# Minibinder mutations against ribosomal RNA small subunit methyltransferase J

The target was ribosomal RNA small subunit methyltransferase J from Gynuella sunshinyii.

Target sequence: MGHRRLYGGGKGQDLAKAIGLNKASGIKVLDATAGLGRDAFVLASLGCHVQLWERNPVVHALLSDGLLRAEAHSETAEIVTRMELCAGVASAHKTSWPEVIYLDPMFPPSKKSAKPKKDMQLFHQLVQQDLDADELLPWALKTAKNRVVVKRPRIAPYLAGVKPSFELTGKSNRFDVYVNAGF

Starting binder: RRRRRYRIVREISFEDGGEDYRVSIQRDEDDDDDSKYFIGVRPADDDDEDDEDFILVFDEDDLEFLLFFASPR

Predicted complex (target, then binder):
Amino acid sequence: MGHRRLYGGGKGQDLAKAIGLNKASGIKVLDATAGLGRDAFVLASLGCHVQLWERNPVVHALLSDGLLRAEAHSETAEIVTRMELCAGVASAHKTSWPEVIYLDPMFPPSKKSAKPKKDMQLFHQLVQQDLDADELLPWALKTAKNRVVVKRPRIAPYLAGVKPSFELTGKSNRFDVYVNAGF
Amino acid sequence: RRRRRYRIVREISFEDGGEDYRVSIQRDEDDDDDSKYFIGVRPADDDDEDDEDFILVFDEDDLEFLLFFASPR
């Protein structure tokens, strides 16, 4: 019941297979579009070491708060030891750490905005936020040791028009898998 | 002036670009059958209680996941 909510239940099977957990354990995953951390938590609960990147400072703050509370909670503390939250844009960073890079490019959340009473620096930053998921893919392909996994709606075109090595189609979504090397 | 009724489920503060902000997870009290959550953002020093929060809307399943870990004991 609560265990299933925390661990993603059956929906985690498609993600786990796309990442490569049927071939290796303890996979190092960079989640370049962490959002509120749900997929990253599923991967960490399955034993992955996950580095989370979230460029939206509001979302990052919410995620940071949630992880701090999960760290203090006995049912999730151990899982959170495998999660590390970073701010900013993952593609601005050179790294050889990740075996897998995970991209979940979604339509941006709808924004309802009232005009700010003050010139709010955060508001201007969020309005100008780059939706360049297409630009993340070349960086990810060059950076990931083994795979890049892209979560898509079932009928969406390929990210950046780049054909994956294979696709895993689930009940609600599709994972496009780009293979650089075997595990 | 018309006032939207909501309650704050959680509020946090954070700093960005040298400015302090408050972020609140809000639940609309006027629609019990529509369990919608909203994220309101305002500068921390804003004493005006108008509805000038900058609102973000996210997938409800993701917000419920976050709130599950946010519940106080």

All structures and binding effects here were computed, and experiments would be needed to confirm them.

## F65M

F65M, in the binder's helix, was predicted to impair binding. Phe65 had rested against the target's Gly37, Arg38 and Phe41, whereas methionine reached only Phe41. A broad, rigid ring probably covered this patch better than a flexible chain could. The starting binder remained the working design.

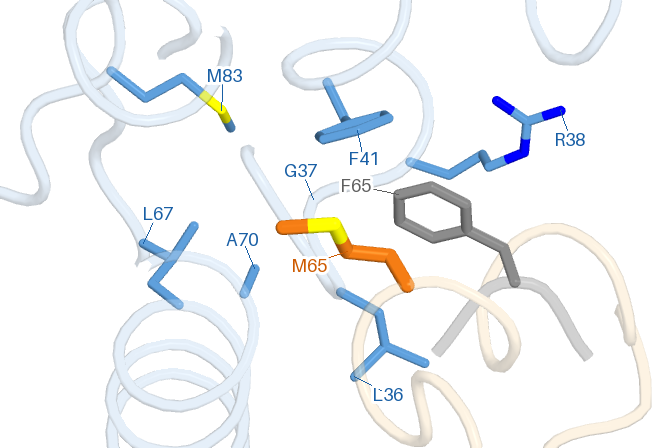
F65M near target Gly37, Arg38 and Phe41, with the old side chain gray, the new one orange and target residues blue. Only one of the repeated predictions is pictured each time, with dashes for its possible hydrogen bonds; a bond that most other predictions lack is treated as absent in the text.

## R10Y

Binding was predicted to improve with R10Y, in the first strand. Arg10 had formed a salt bridge with target Asp65, but also sat near the positive Arg69. Tyrosine hydrogen-bonded to both and to the backbone of target Gly66, and added contact with Leu62. Removing charge repulsion while keeping a polar tip plausibly outweighed the lost salt bridge. This became the working design.

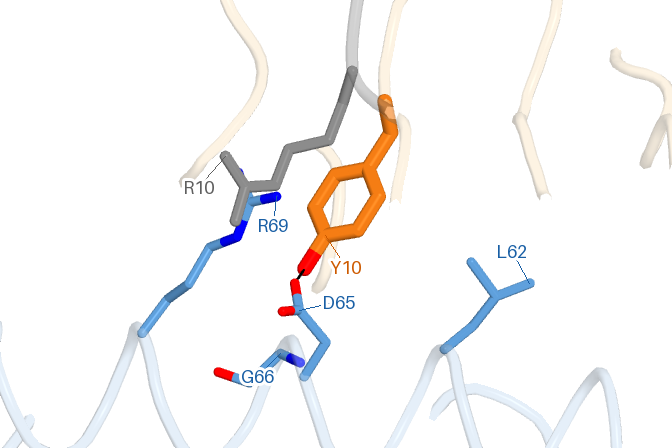
R10Y beside target Leu62, Asp65, Gly66 and Arg69.

## I25V

I25V, in the second strand, left predicted binding essentially unchanged. Both side chains touched target Leu62, suggesting that isoleucine's extra carbon added little. The working design kept Ile25.

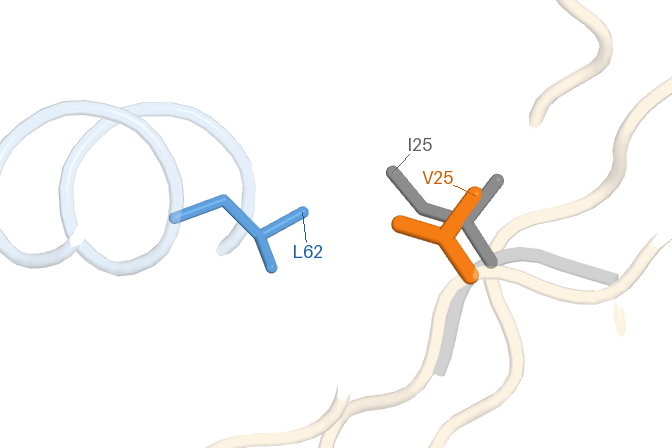
I25V next to target Leu62.

## I12A + L56M

This pair made no appreciable difference to predicted binding and was set aside. In the first strand, Ile12 had covered target Ala61, Leu62 and Asp65, while alanine met only Asp65. In the fourth strand, Met56 touched target Val59 where leucine had touched Pro108 and Lys111. Either both changes were minor or they offset each other.

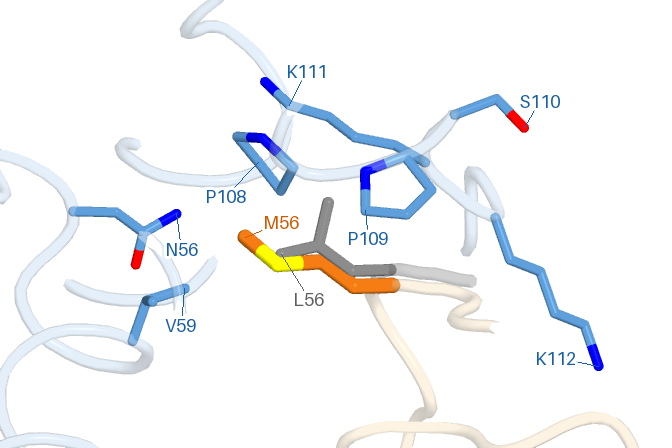
L56M among target Val59, Pro108 and Lys111.

## L66F + F68W

Together, these helix mutations were predicted to improve binding, and both entered the working design. Phe66 kept leucine's contacts with target Leu36 and Leu62 and extended to Gly66. Trp68 lay against target Phe41 and Thr76, where phenylalanine had met Arg5, Leu6 and His73.

Glycine has no side chain, so it can leave room for a ring on a helix surface, and tryptophan offered Phe41 a broad aromatic partner. Either could have helped, but neither mutation was tried alone.

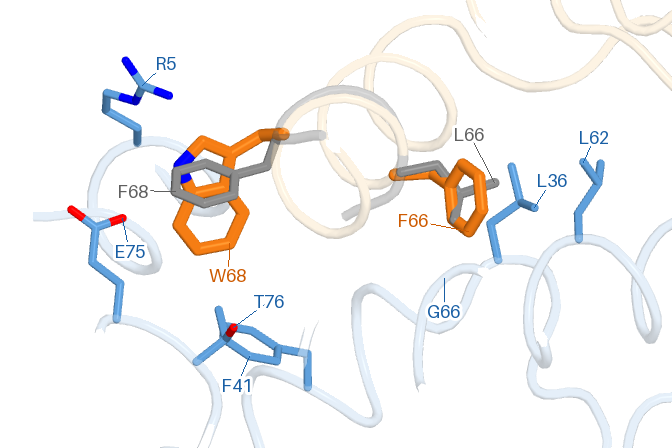
L66F + F68W with target Leu36, Phe41, Leu62, Gly66 and Thr76.

## Y21L + D61A

Predicted binding held steady with Y21L + D61A, which was not adopted. In the second strand, Leu21 preserved contact with target Met120 and Leu122 but lost tyrosine's hydrogen bond to the Leu122 backbone. In the helix, Ala61 gave up a salt bridge with target Arg38. A new hydrogen bond from binder Glu19 to the backbone of target Gln121 may have partly compensated.

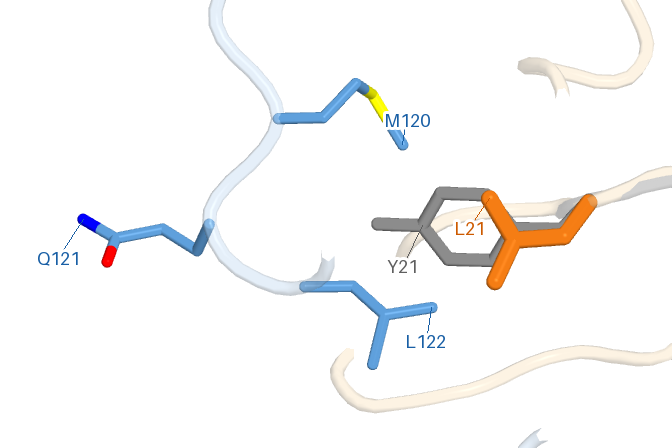
Y21L near target Met120, Gln121 and Leu122.

## D50E + A70Y

Neither a gain nor a loss in binding was predicted for D50E + A70Y. The loop residue Asp50 had only grazed target Lys117, and glutamate found no lasting partner. In the helix, Ala70 had just skimmed target Gly66 and Arg69. Tyrosine reached Phe41, Leu63, Gly66 and Leu67 and hydrogen-bonded to the Gly37 backbone.

However, binder Phe65 lost target Gly37 and binder Trp68 lost target Phe41, so the new ring may simply have displaced its neighbors. The working design stayed as it was.

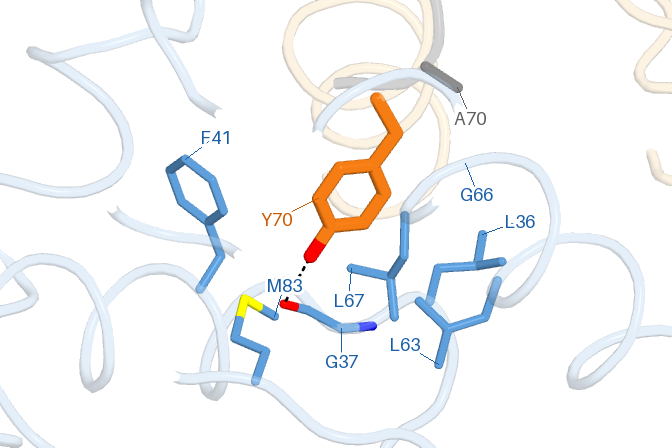
A70Y amid target Gly37, Phe41, Leu63, Gly66 and Leu67.

## F14W + R73Q

This combination was predicted to bind about as well as the working design and was not kept. In the first strand, Trp14 retained phenylalanine's contacts with target Pro57, Ala61 and Leu122 but missed Val58, so the larger ring found no new partner. At the binder's C-terminus, Gln73 lost arginine's salt bridge with target Glu75 and only brushed His73. That bridge seemed dispensable in this pairing.

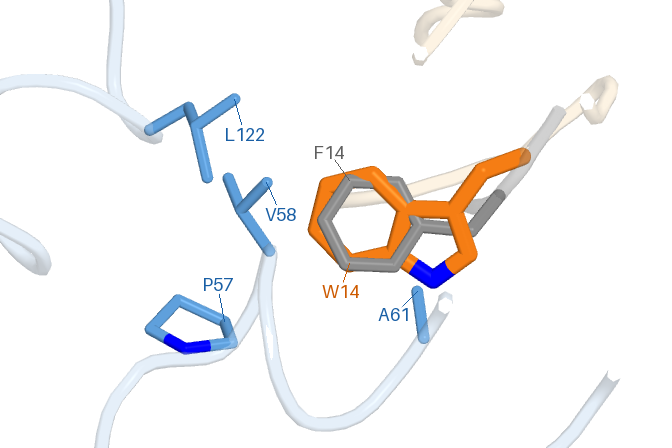
F14W with target Pro57, Val58, Ala61 and Leu122.

## D46E + S71R

These loop mutations had little effect on predicted binding. Asp46 had been marginally in touch with target Lys118, and glutamate made no stable contact. Ser71 had just reached target His73, whereas arginine leaned on it, formed a backbone hydrogen bond with it and paired with Glu75. Exposed salt bridges often gain little because water already solvates the charges well, which may have applied here. Neither mutation was carried forward.

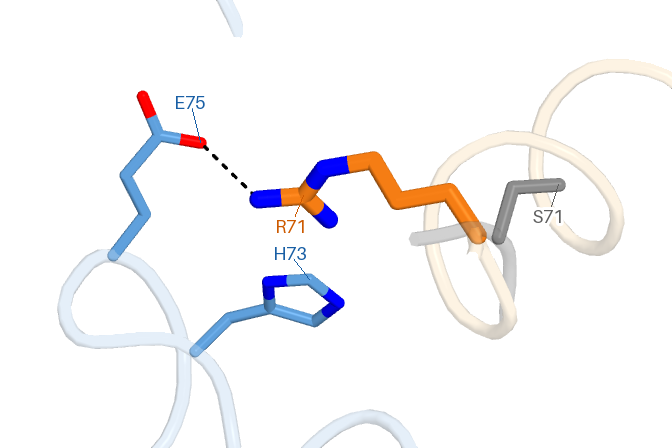
S71R beside target His73 and Glu75.

## V23A + A70V

An improvement in binding was predicted for V23A + A70V, making it the new working design. In the second strand, Ala23 kept valine's contact with target Leu62 but lost Val58. In the helix, Val70 settled against target Arg69, which alanine had hardly reached.

Elsewhere, the binder's Glu19, Pro43 and Phe66 gained contact with target Met120, Phe123 and Leu63, respectively. Trimming one side chain and enlarging another may have let the surfaces fit more closely, though their contributions could not be separated.

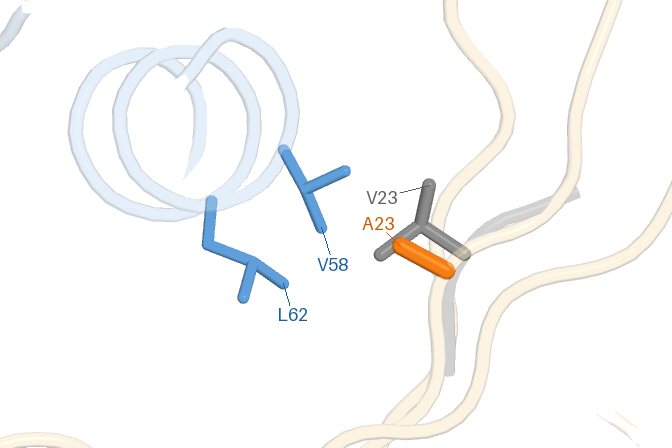
V23A near target Val58 and Leu62.

## D16I + F54L

D16I + F54L was predicted to impair binding and was discarded. In the first strand, Ile16 kept aspartate's contact with target Pro57 and added Gln121, Leu122 and Gln125. In the fourth strand, Phe54 had spanned target Lys111, Lys112, Phe123, Leu126 and Val127. Leucine lost Lys111 and Val127 while picking up Leu122.

Binder Phe14 also lost target Leu122, and binder Ala23 lost target Leu62. The added hydrophobic contacts may have come at the expense of existing ones, but neither mutation could be singled out.

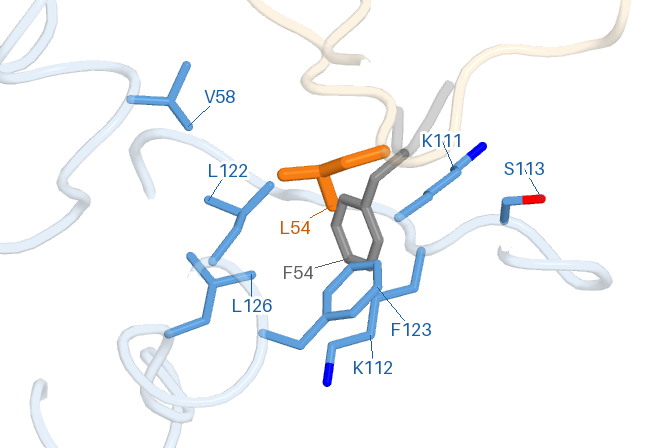
F54L with target Lys111, Lys112, Leu122, Phe123 and Leu126.

## E19R + F54L

With this pair, predicted binding stayed about level, and the working design was retained. In the second strand, Arg19 lost glutamate's contact with target Met120 and only skimmed Asp119 and Gln121. Of Phe54's partners, Leu54 kept just target Phe123.

New hydrogen bonds, from binder Asp16 to target Gln125 and between the backbones of binder Ile55 and target Lys112, may have made up the difference. The result cautioned against treating Phe54 as essential.

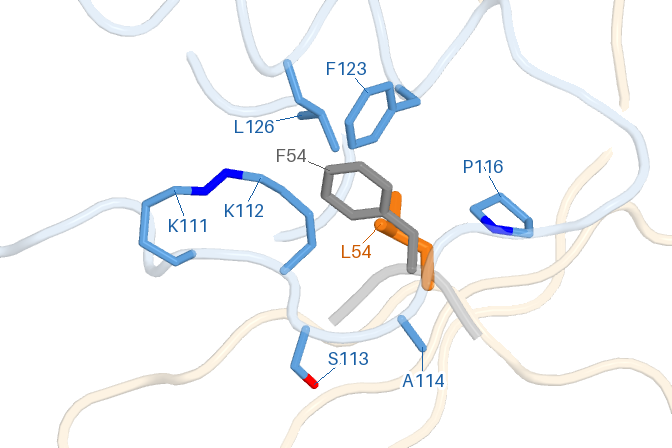
F54L near target Lys111, Lys112, Phe123 and Leu126.

## A23K + V57Q

A23K + V57Q was predicted to impair binding severely and was dropped. Lys23 touched target Val58 instead of alanine's partner, Leu62. The loop residue Val57 had lightly touched target Pro109 and Lys111, and glutamine made similarly faint contact with Phe107. The binder also moved on the target, with its Tyr10, Phe14 and Asp16 all losing contacts.

A long, charged side chain on a hydrophobic patch that had accommodated valine and alanine was the likelier cause, although V57Q could have contributed.

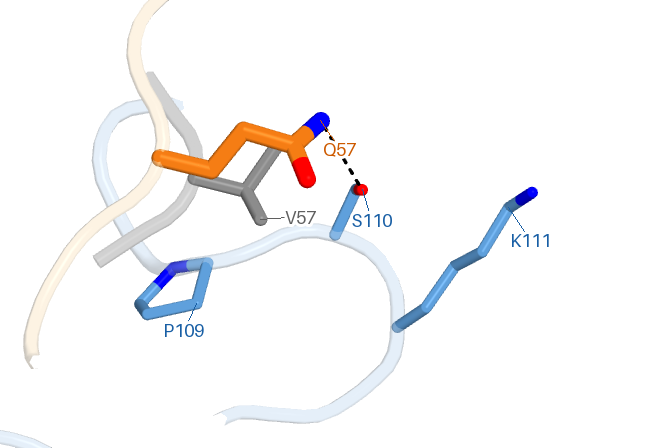
V57Q beside target Pro109, Ser110 and Lys111.

## R22I + S24A

These second-strand mutations were predicted to impair binding, so neither was kept. Neither position contacted the target consistently before or after, leaving no direct explanation. Binder Glu19, Ala23 and Val41 lost their respective contacts with target Met120, Leu62 and Phe123, which hinted at an indirect effect on how the sheet sat.

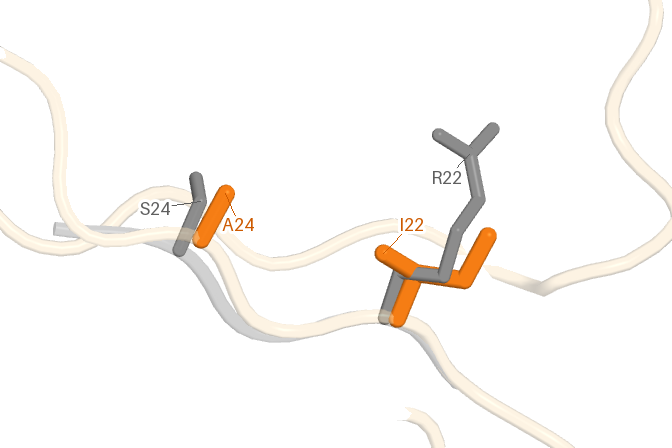
R22I + S24A, with no target residue close enough to be drawn.

## Y21L

On its own, Y21L produced no meaningful change in predicted binding, and Tyr21 stayed. Leucine maintained contact with target Met120, Leu122 and Phe123. The hydrogen bond to the Leu122 backbone disappeared, but binder Glu19 bonded to the backbones of target Gln121 and Leu122. A hydrophobic side chain seemed sufficient here, at least with a polar neighbor available to step in.

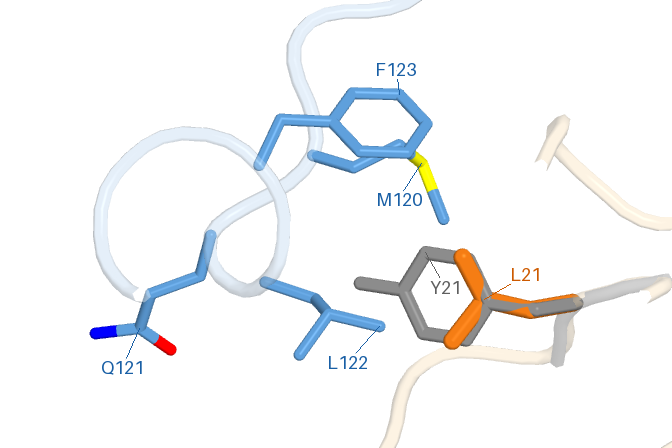
Y21L against target Met120, Gln121, Leu122 and Phe123.

## D45W + F69N

Binding was predicted to be impaired by D45W + F69N, and the pair was rejected. In a loop, Trp45 gave up aspartate's salt bridge with target Lys118 and scarcely touched it. In the helix, Phe69 had nestled among target Phe41, Gly66, Leu67, Ala70 and Val80. Asparagine only hydrogen-bonded to target Arg69, and the binder changed position. Vacating that hydrophobic pocket was a plausible cause, though the lost salt bridge may also have mattered.

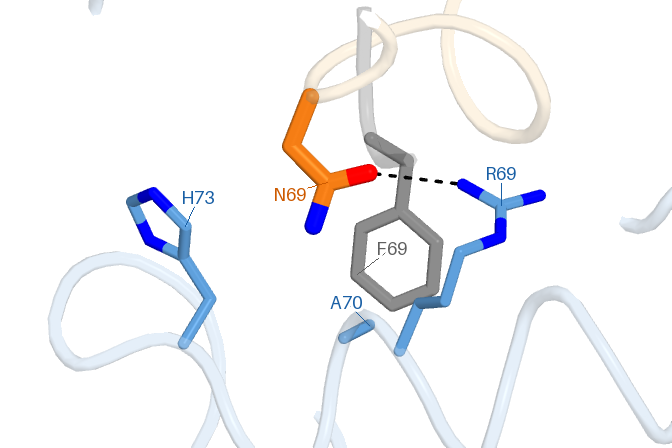
F69N near target Arg69, Ala70 and His73, with the old binder overlaid on the new pose.

## F65E + R73T

F65E + R73T was predicted to impair binding greatly and was not adopted. Glu65 abandoned target Gly37, Arg38 and Phe41 for Tyr7, and the binder settled into a different placement. Thr73 lost arginine's interactions with target His73, Glu75 and Thr76.

Since F65M alone had been unfavorable and R73Q had been tolerated in a pair, losing the Phe65 ring probably mattered more. Glutamate formed no salt bridge with target Arg38 to compensate.

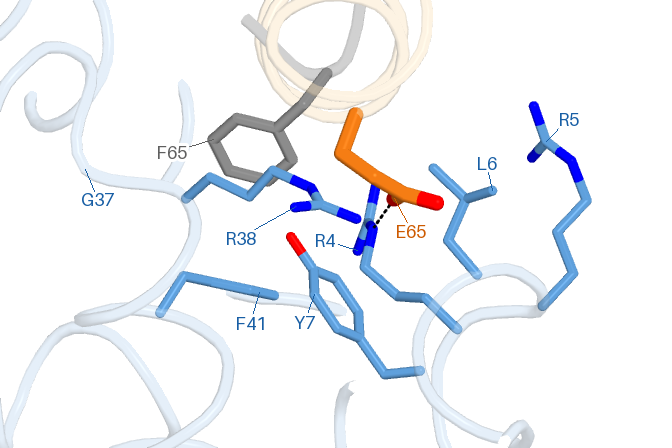
F65E with target Tyr7, Gly37, Arg38 and Phe41.

## D61A

Predicted binding was effectively the same with D61A, and the working design kept Asp61. Here, aspartate and alanine both only grazed target Arg38. As in the earlier pairing with Y21L, this charge appeared to contribute little.

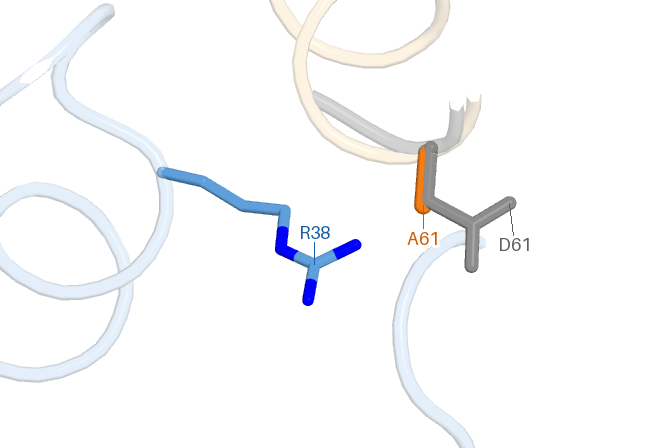
D61A beside target Arg38.

## The final design and what the target wants

The best design carried R10Y, V23A, L66F, F68W and A70V. It was predicted to bind far better than the starting binder, with a confidently modelled interface.

Final binder: RRRRRYRIVYEISFEDGGEDYRASIQRDEDDDDDSKYFIGVRPADDDDEDDEDFILVFDEDDLEFFLWFVSPR

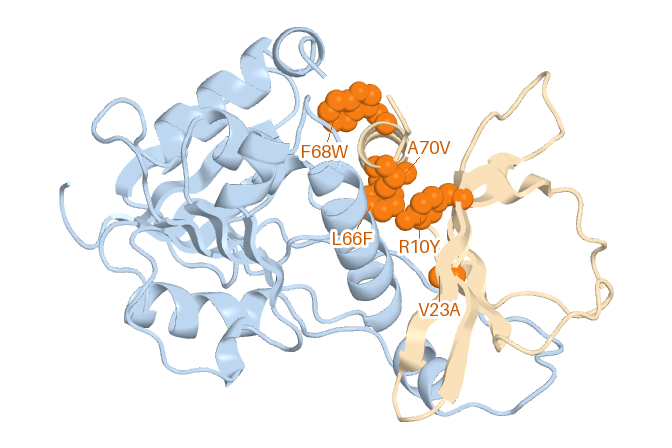
The final complex, with the target pale blue, the binder pale orange and side chains that differ from the start as orange spheres.

The predictions favored aromatic side chains along the binder's helix. The clearest case was Phe65, over target Gly37, Arg38 and Phe41. Support for the others came from paired mutations: Phe69 in the pocket by target Leu67 and Val80, Phe66 by Leu36 and Leu62, and Trp68 by Phe41. At binder position 70, valine accompanied a predicted gain, while the bulkier tyrosine did not.

On the binder's sheet, the predictions favored tyrosine over arginine at position 10, facing the target's opposite charges at Asp65 and Arg69, and a small nonpolar residue at position 23, against target Leu62. Binder positions 14, 21 and 54 covered the hydrophobic surface around target Leu122 and Phe123, with some latitude in size.

The changes to avoid were replacing the rings at binder positions 65 and 69 with polar side chains, or even methionine at 65, and probably putting a long, charged residue at 23. Additional salt bridges at the rim brought no predicted benefit, and positions with no target contact, such as 22 and 24, were not automatically safe to change.